Nanobody design against a Bacillales GNAT-family acetyltransferase

Target sequence: MEFEFTKLEDEEFAFRNMKDDEVLAEISWTMLGDVMAVEHTFVSPTLRGQGVAKKLLDRAADYAREHDYKMEPICSYVVTAFERYDEYKDIKA

Starting nanobody, numbered sequentially along the chain: QVQLVETGGGLVQAGGSLRLSCAASGRTFSDLFIAWFRQAPGTEREFVALILNGGFIHYADSVKGRFVISRDNDKNMAYLQMNSLKSEDTAIYYCGAVEPSEIIRILSPRSYKYWGQGTQVTVSS

Structure prediction before any mutation:
Amino acid sequence: MEFEFTKLEDEEFAFRNMKDDEVLAEISWTMLGDVMAVEHTFVSPTLRGQGVAKKLLDRAADYAREHDYKMEPICSYVVTAFERYDEYKDIKA
Amino acid sequence: QVQLVETGGGLVQAGGSLRLSCAASGRTFSDLFIAWFRQAPGTEREFVALILNGGFIHYADSVKGRFVISRDNDKNMAYLQMNSLKSEDTAIYYCGAVEPSEIIRILSPRSYKYWGQGTQVTVSS
Repeated sequence: MEFEFTKLEDEEFAFRNMKDDEVLAEISWTMLGDVMAVEHTFVSPTLRGQGVAKKLLDRAADYAREHDYKMEPICSYVVTAFERYDEYKDIKA
Repeated sequence: QVQLVETGGGLVQAGGSLRLSCAASGRTFSDLFIAWFRQAPGTEREFVALILNGGFIHYADSVKGRFVISRDNDKNMAYLQMNSLKSEDTAIYYCGAVEPSEIIRILSPRSYKYWGQGTQVTVSS
């Protein structure tokens, strides 16, 4: 599954999976200096059961590592994931 | 359900310092994101500083290095230490708060649900 990097608004960015003009999956964040404040995670019901939310988070985490950013979890999915999995400790702000 | 009251504003000469306080009642501060915004006459509220419930802090570029935000969850207090004040810092300062699940855009005043009535800071040259 591929995710497109998108600028949404001033200092706000996302990774998205699109079908035509419809957003099927999204993780979005605001940049606070070198920290990604991860504010939103969305997965369409049509994609449920495929681990898409984790794939979104992993793509954002790789982006953070590529740019020497840290991530501050805001949305409930990412808060829970950072508590559940140890693999994000290197990028936790 | 959360009431916020800002104190500590006043008149100060440029180069001086003030410490603003934000007191909460009605519920515990510890689960809330806290931010300071300010509003000069004829302008919209603009972001100054934030502190998240986990302790992460971010400042607007215009105040970075001069202002220090902090919180004391045991006392339900947040603070803004303002140093090296400039005339451009003259504004009404507002304390805003919100549950993390309610955030849409963390730097936007629209994301903050609870507000105090503000405290005036006037910096004279």

All structures and binding outcomes described here were computed rather than measured.

1. Phe33Val + Ile103Arg + Ile106Asp ranked far lower than the starting nanobody, which remained the parent sequence. Originally, Phe33 in CDR1 and Ile103 in CDR3 rested against target Ile74, while Ile106 lay across target Thr30, Leu32 and Glu39. The candidate could not be placed reliably on the target. Putting charges into hydrophobic contacts, especially an aspartate beside Glu39, was a plausible cause.

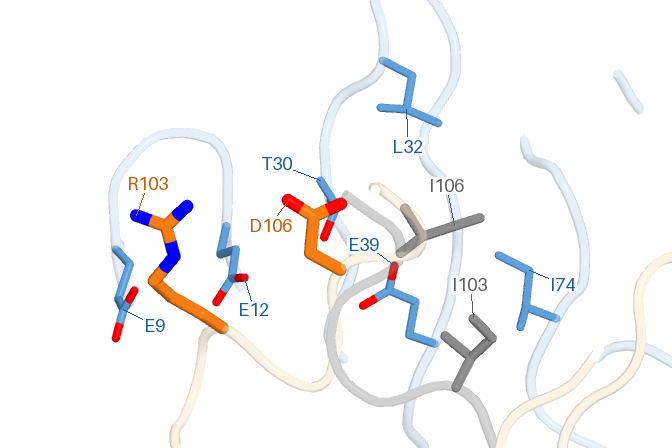
Ile106Asp and Ile103Arg near target Thr30, Leu32, Glu39 and Ile74, with old side chains gray, new ones orange and target residues blue. These views use one predicted model apiece and draw its polar contacts as dashes; the text goes by what most predictions agree on, which may be fewer bonds.

2. Predicted binding was stronger with Ile103Val + Arg105Asn, both in CDR3, and this candidate became the parent sequence. The shorter Val103 packed against target Glu39, where Ile106 lost its packing, and binder Leu52 gained a contact with target Ile74. Asn105 exchanged the arginine's salt bridges to target Glu9 and Glu12 for a hydrogen bond to the Asp10 backbone. Those bridges were evidently dispensable, perhaps because exposed ion pairs compete with water.

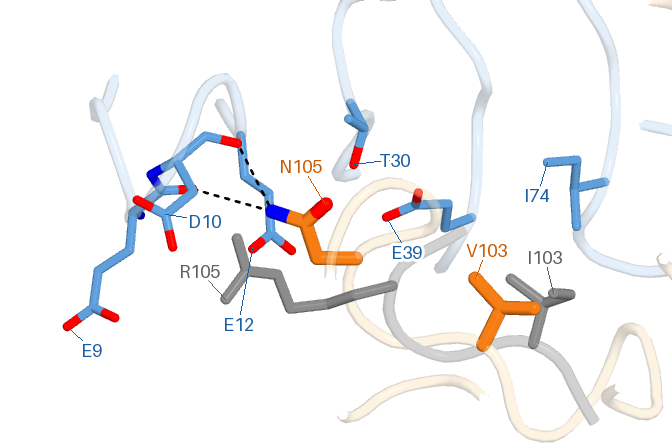
Arg105Asn and Ile103Val with target Glu9, Asp10, Glu12, Glu39 and Ile74.

3. Ile104His + Ile106Gln weakened the modelled interaction and was dropped. In CDR3, Ile104 had only grazed the target, whereas His104 hydrogen-bonded to target Glu12. Gln106 bonded to target Thr30 but gave up the isoleucine's packing on Thr30 and Leu32 and its backbone hydrogen bond to Glu39. The new polar contacts apparently did not repay those losses.

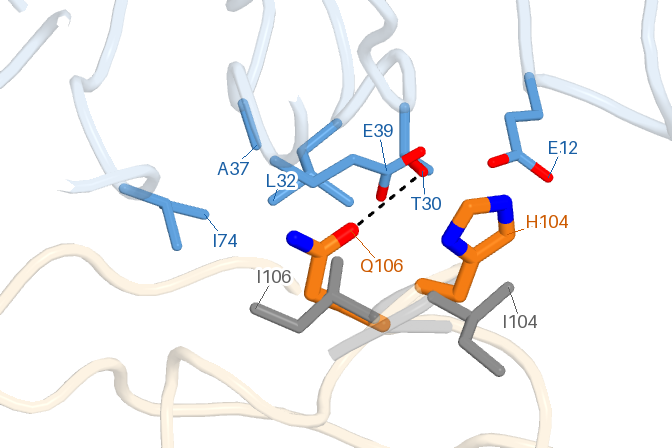
Ile106Gln and Ile104His beside target Glu12, Thr30, Leu32 and Glu39.

4. Gly54Ser + His58Tyr + Ile104Arg ranked higher and was carried forward. In CDR2, Ser54 supplied a hydrogen bond to target Glu72 where glycine had made no lasting contact. Tyr58 kept the histidine's packing on target Leu32 and extended to Gly33, hydrogen-bonding to its backbone. Arg104 reached target His40 and brought a positive charge to an acidic surface. Every mutation added a contact, so the gain could not be assigned to any one of them.

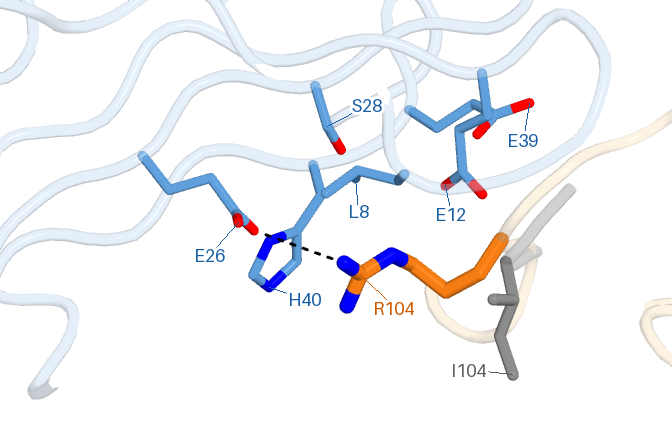
Ile104Arg among target Glu12, Glu26, Glu39 and His40.

5. With Phe56Leu + Tyr58Ile + Pro100Glu, predicted affinity was much lower, and the parent sequence stayed. Phe56 in CDR2 had spanned target Leu32, Val35 and Glu72, but leucine retained only Glu72. Ile58 still met Leu32 but lost the packing and hydrogen bond at Gly33. Glu100 in CDR3, like the proline, merely brushed target Ile74. The two aromatic rings probably covered this patch better than smaller aliphatic groups could.

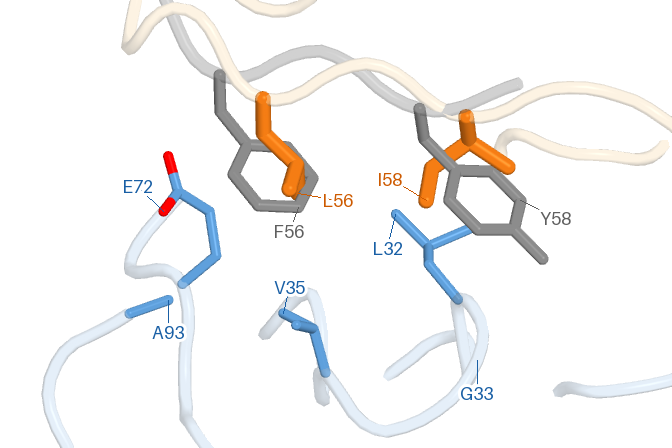
Phe56Leu and Tyr58Ile facing target Leu32, Gly33, Val35 and Glu72.

6. The candidate carrying Phe56Lys + Arg104His was far inferior by the score and was not kept. Lys56 formed a salt bridge with target Glu72 and a hydrogen bond to the Ala93 backbone, but left Leu32 and Val35. Binder Ser54 lost its bond to Glu72, and Tyr58 traded its Gly33 bond for one to Glu72. His104 lost the packing on target His40. Charge pairing at position 56 seemed a poor substitute for hydrophobic cover.

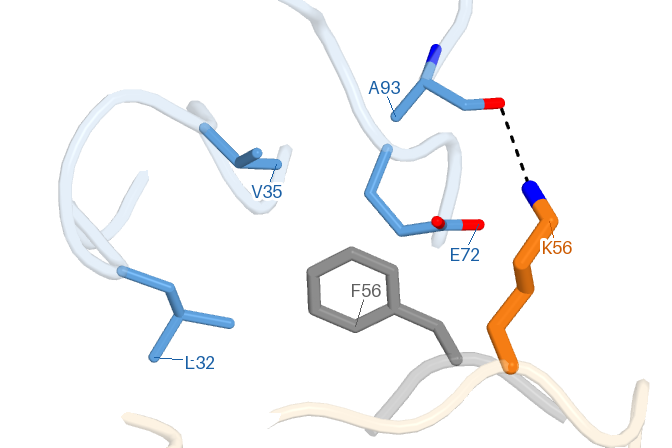
Phe56Lys with target Leu32, Val35, Glu72 and Ala93.

7. Asp31Glu + Asn105Gly + Ile106Val left predicted binding about the same, so the parent sequence was retained. Neither acid at CDR1 position 31 held a target contact. Gly105 lost the asparagine's contacts with target Asp10 and Glu12 but kept the backbone hydrogen bond to Glu39. Val106 preserved the packing on target Thr30 and Leu32, and its backbone bonded to Thr30 and Glu39. This suggested that the main chain did much of the work at position 105, and that valine could stand in for isoleucine at 106.

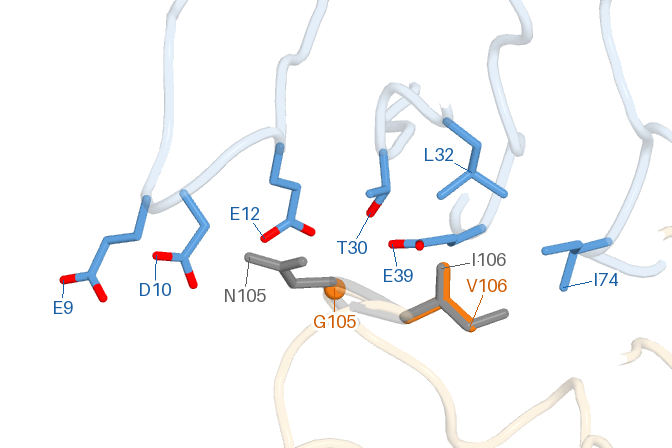
Ile106Val and Asn105Gly near target Asp10, Glu12, Thr30, Leu32 and Glu39.

8. The modelled interaction became much weaker with Phe56Met + Arg104Tyr + Leu107Phe, and none of these mutations was kept. Met56 held only target Glu72, and binder Ser54 and Tyr58 lost their respective bonds to Glu72 and Gly33. Tyr104 still packed on target His40 but carried no charge. In CDR3, Leu107 had fitted against target Glu11, Thr30 and Leu32, whereas the bulkier phenylalanine lay on Met31, Leu32 and Ala37. Hydrophobicity alone seemed insufficient at 56 and 107, where shape probably mattered too.

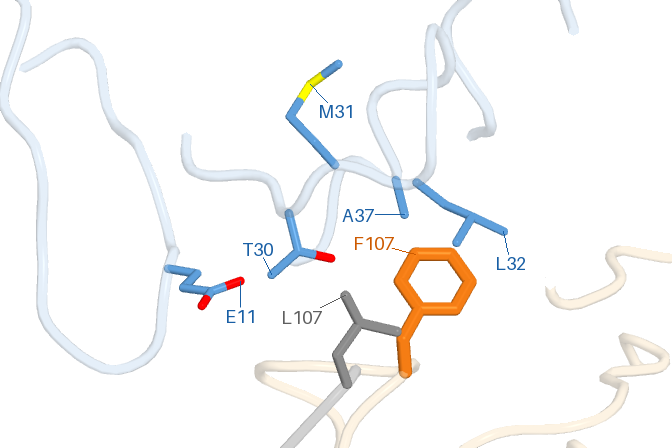
Leu107Phe beside target Glu11, Thr30, Met31, Leu32 and Ala37.

9. Phe33Ile + Ser111Ala + Lys113Ser raised predicted affinity and gave the next parent sequence. Ile33 only skimmed target Ile74, on which the phenylalanine had packed, and CDR3 positions 111 and 113 made no stable contact before or after. Binder Asn105 lost its bond to target Asp10, and Ile106 its packing on Leu32. These changes did not explain the gain. In this parent's model, however, Arg104 formed salt bridges with target Glu12 and Glu26, and Asn105 bonded to Glu9, so the loop may have settled differently.

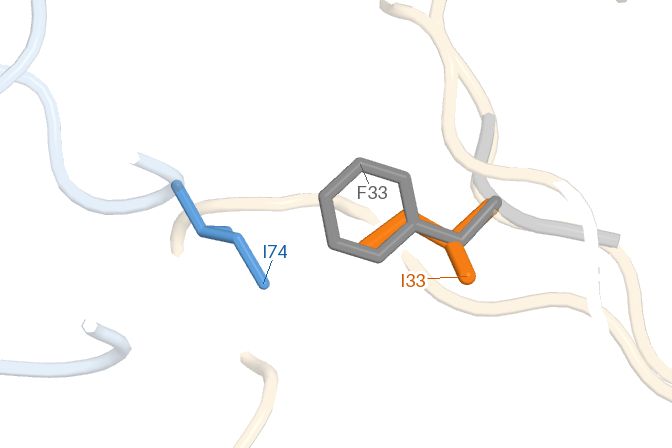
Phe33Ile next to target Ile74.

10. Phe56Leu + Arg104His + Leu107Phe ranked far below the parent sequence and was discarded. Leu56 made only glancing contact with target Leu32, Val35 and Glu72. His104 offered a hydrogen bond to target Glu12 in place of the arginine's salt bridges and His40 packing. Phe107 met the same target residues as leucine had, so the visible losses lay at positions 56 and 104.

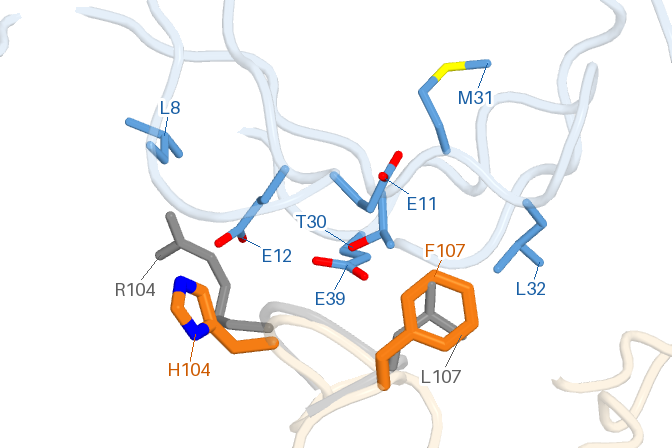
Arg104His and Leu107Phe with target Glu11, Glu12, Thr30, Leu32 and Glu39.

11. Predicted binding was weaker for Leu52Ala + Phe56Leu, leaving the parent sequence unchanged. Leu52 in CDR2 had packed against target Glu72 and Ile74, and alanine was too short to hold either. Leu56 again lost target Leu32 and Val35. Trimming both side chains probably left this part of the interface underfilled, even though binder Ile106 regained contact with target Leu32.

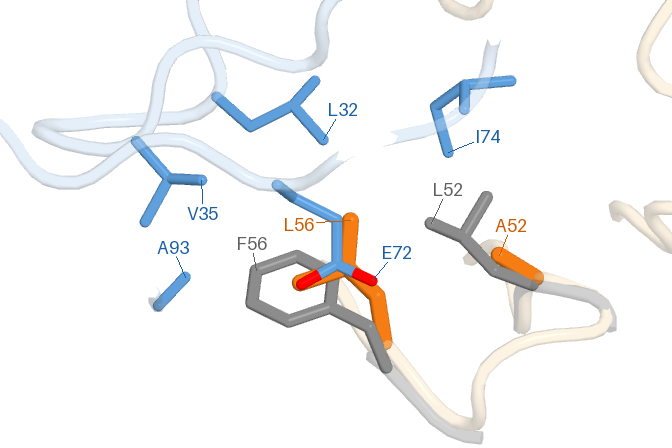
Phe56Leu and Leu52Ala opposite target Leu32, Val35, Glu72 and Ile74.

12. For Ile106Thr + Leu107Phe, predicted affinity fell sharply, and the pair was set aside. Thr106 kept its backbone bond to target Thr30 but lost the packing there and the backbone bond to Glu39. Phe107 also lost Thr30, and binder Val103 came off Glu39. Threonine is close in size to the valine tolerated in candidate 7, so its polarity may have hurt, although Phe107 could equally have unseated the loop.

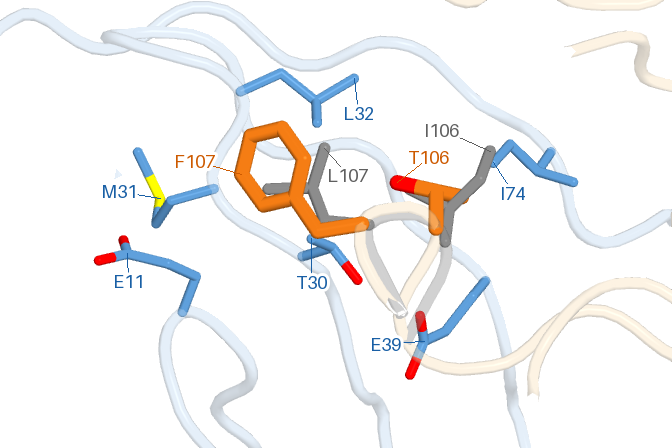
Leu107Phe and Ile106Thr near target Glu11, Thr30, Leu32 and Glu39.

13. Ile33Val + Leu52Phe + Pro100Val was inferior by the score and was not adopted. Phe52 kept target Glu72 and Ile74 and added Leu32 and Ala37. However, binder Leu50 lost Leu32, and Ile106 lost its backbone bond to target Glu39. Val33 no longer touched target Ile74, while Val100 remained as marginal as the proline. The larger ring may have gained its contacts by displacing neighbours.

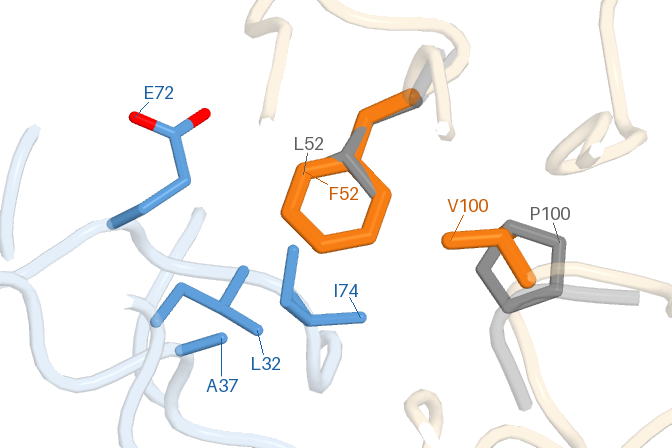
Leu52Phe and Pro100Val with target Leu32, Ala37, Glu72 and Ile74.

14. Pro100Asp + Ile106His made the modelled interaction far weaker, so the parent sequence stood. Asp100 remained at the fringe of target Ile74. His106 packed on target Thr30 and Ile74 and added a side-chain hydrogen bond to Thr30, but its backbone let go of Glu39. Binder Leu52 and Val103 also lost their packing on Glu72 and Glu39, respectively. A polar ring probably fitted poorly at 106, and removing the proline may have loosened CDR3.

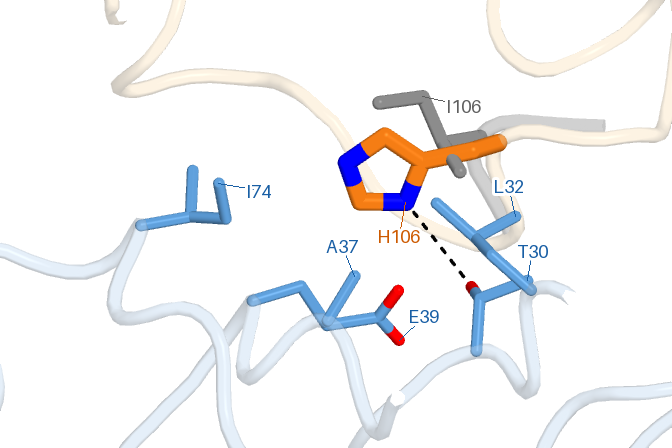
Ile106His among target Thr30, Leu32, Ala37, Glu39 and Ile74.

15. The Leu50Phe + Leu107Gln candidate ranked lower and went no further. Phe50 in CDR2 packed on target Leu32 just as leucine had, while Gln107 kept Leu32 but lost Glu11 and Thr30. Elsewhere, binder Phe56, Tyr58 and Asn105 lost packing on target Val35, Gly33 and Glu12, respectively. The ring thus added no new partner, and the polar glutamine appeared to fill the leucine's site less well.

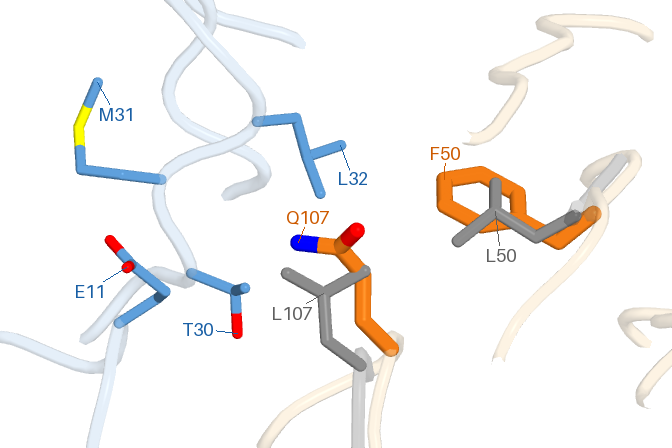
Leu107Gln and Leu50Phe beside target Glu11, Thr30, Met31 and Leu32.

16. Much weaker binding was predicted for Ser54His + Val103Tyr + Asn105Asp, which was rejected. His54 lost the serine's hydrogen bond to target Glu72. Tyr103 kept target Ile74 but not Glu39, and the backbone bond from binder Ile106 to Glu39 disappeared. Asp105 placed a negative charge close to target Glu9 and Glu12, where the neutral amide had bonded to Glu9. Repulsion and crowding of the loop were both plausible contributors.

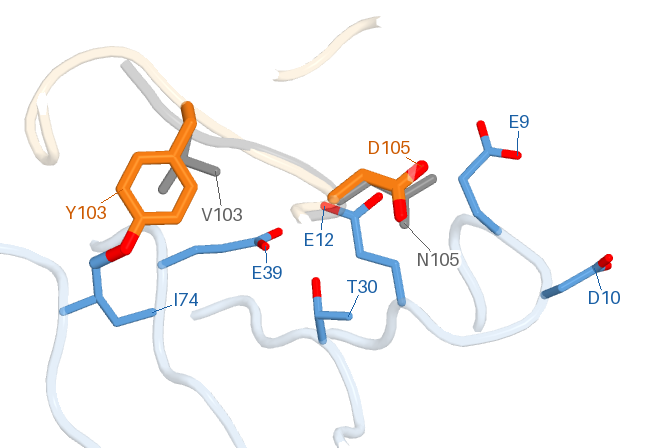
Asn105Asp and Val103Tyr near target Glu9, Glu12, Glu39 and Ile74.

17. Leu50Val + Tyr58Glu lowered predicted affinity and was not carried forward. The shorter Val50 scarcely reached target Leu32. Glu58 kept both Leu32 and the hydrogen bond to the target's Gly33 backbone, but lost the ring's packing on Gly33. Binder Val103 and Ile106 also lost their hold on target Glu39. Preserving the hydrogen bond at 58 was apparently not enough when the surrounding packing thinned.

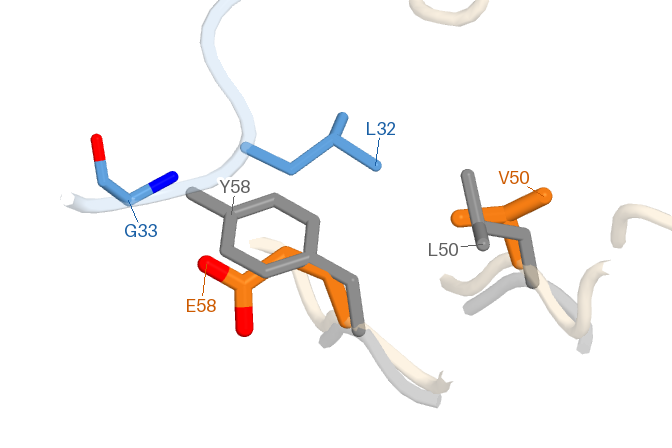
Tyr58Glu and Leu50Val facing target Leu32 and Gly33.

18. Tyr58Thr + Val103Met + Asn105Lys was markedly inferior by the score, and the parent sequence was kept. Thr58 touched target Leu32 but no longer reached Gly33. Met103 held target Ile74 without Glu39, and binder Ile106 lost its backbone bond to Glu39, as it had alongside Tyr103. Lys105 formed a salt bridge with target Glu9, yet this complementary charge seemingly could not offset the other losses.

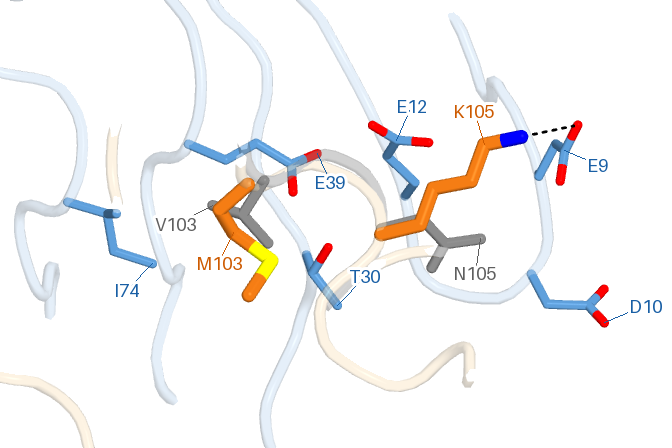
Asn105Lys and Val103Met with target Glu9, Glu12, Glu39 and Ile74.

19. With Tyr58Ile + Arg104Thr + Leu107Asn, the modelled interaction was much weaker, and the candidate was dropped. Ile58 lost target Gly33, and Asn107 lost Glu11 and Thr30, leaving both with only Leu32. The short, neutral Thr104 gave up the salt bridges to target Glu12 and Glu26 and the packing on His40. Contacts were therefore lost in both CDR2 and CDR3, which probably accounted for the size of the drop.

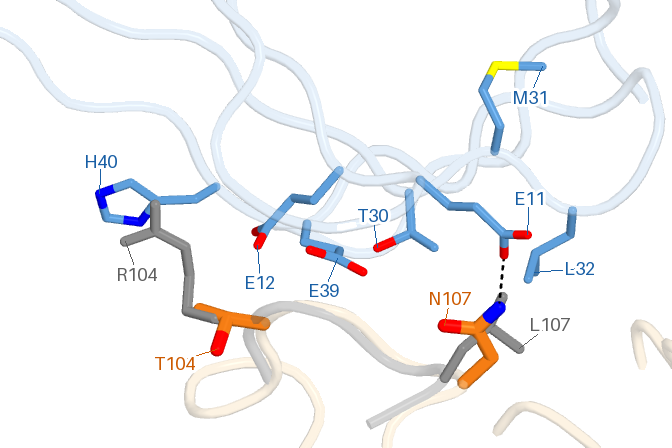
Leu107Asn and Arg104Thr near target Glu11, Glu12, Thr30, Leu32 and His40.

Candidate 9 was the best overall. It ranked far higher than the starting nanobody and had a confidently predicted interface, carrying Phe33Ile + Gly54Ser + His58Tyr + Ile103Val + Ile104Arg + Arg105Asn + Ser111Ala + Lys113Ser.

Final sequence: QVQLVETGGGLVQAGGSLRLSCAASGRTFSDLIIAWFRQAPGTEREFVALILNSGFIYYADSVKGRFVISRDNDKNMAYLQMNSLKSEDTAIYYCGAVEPSEVRNILSPRAYSYWGQGTQVTVSS

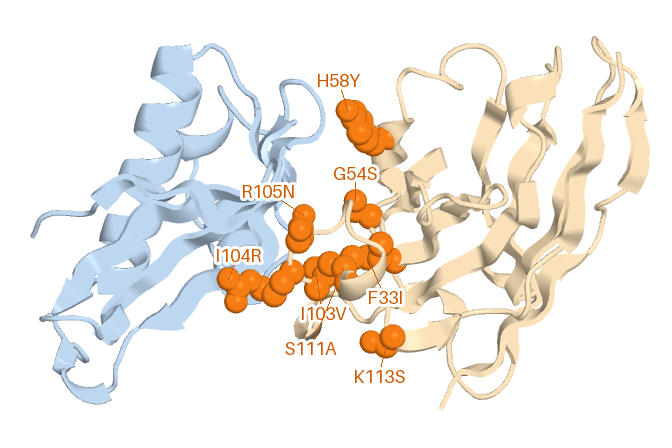
The whole final complex, with the target pale blue, the binder pale orange and side chains that differ from the start shown as orange spheres.

Every candidate combined mutations, so the preferences at individual positions were inferred. In CDR2, the predictions favored close hydrophobic cover of the target surface around Leu32, Val35 and Ile74. Leucines served at 50 and 52, phenylalanine at 56 spanned Leu32, Val35 and Glu72, and tyrosine at 58 both packed on Gly33 and bonded to its backbone. A small hydrogen-bond donor, serine, suited position 54 beside target Glu72.

In CDR3, the predictions favored valine at 103, isoleucine or valine at 106 and leucine at 107, with the backbone of 105 and 106 bonded to target Glu39 and that of 106 also to Thr30. Positive charge fitted at 104, where arginine reached target Glu12 and Glu26, and at the unchanged Arg110, which paired with Glu9. A small neutral residue sufficed at 105.

The changes to avoid, on these predictions, were loss of the aromatic rings at 56 and 58, loss of Arg104, long or bulky side chains at 103, an acid at 105, polar residues at 106 or 107, and a ring at 107. New hydrogen bonds and salt bridges generally did not compensate when packing or the backbone bonds to target Glu39 were lost.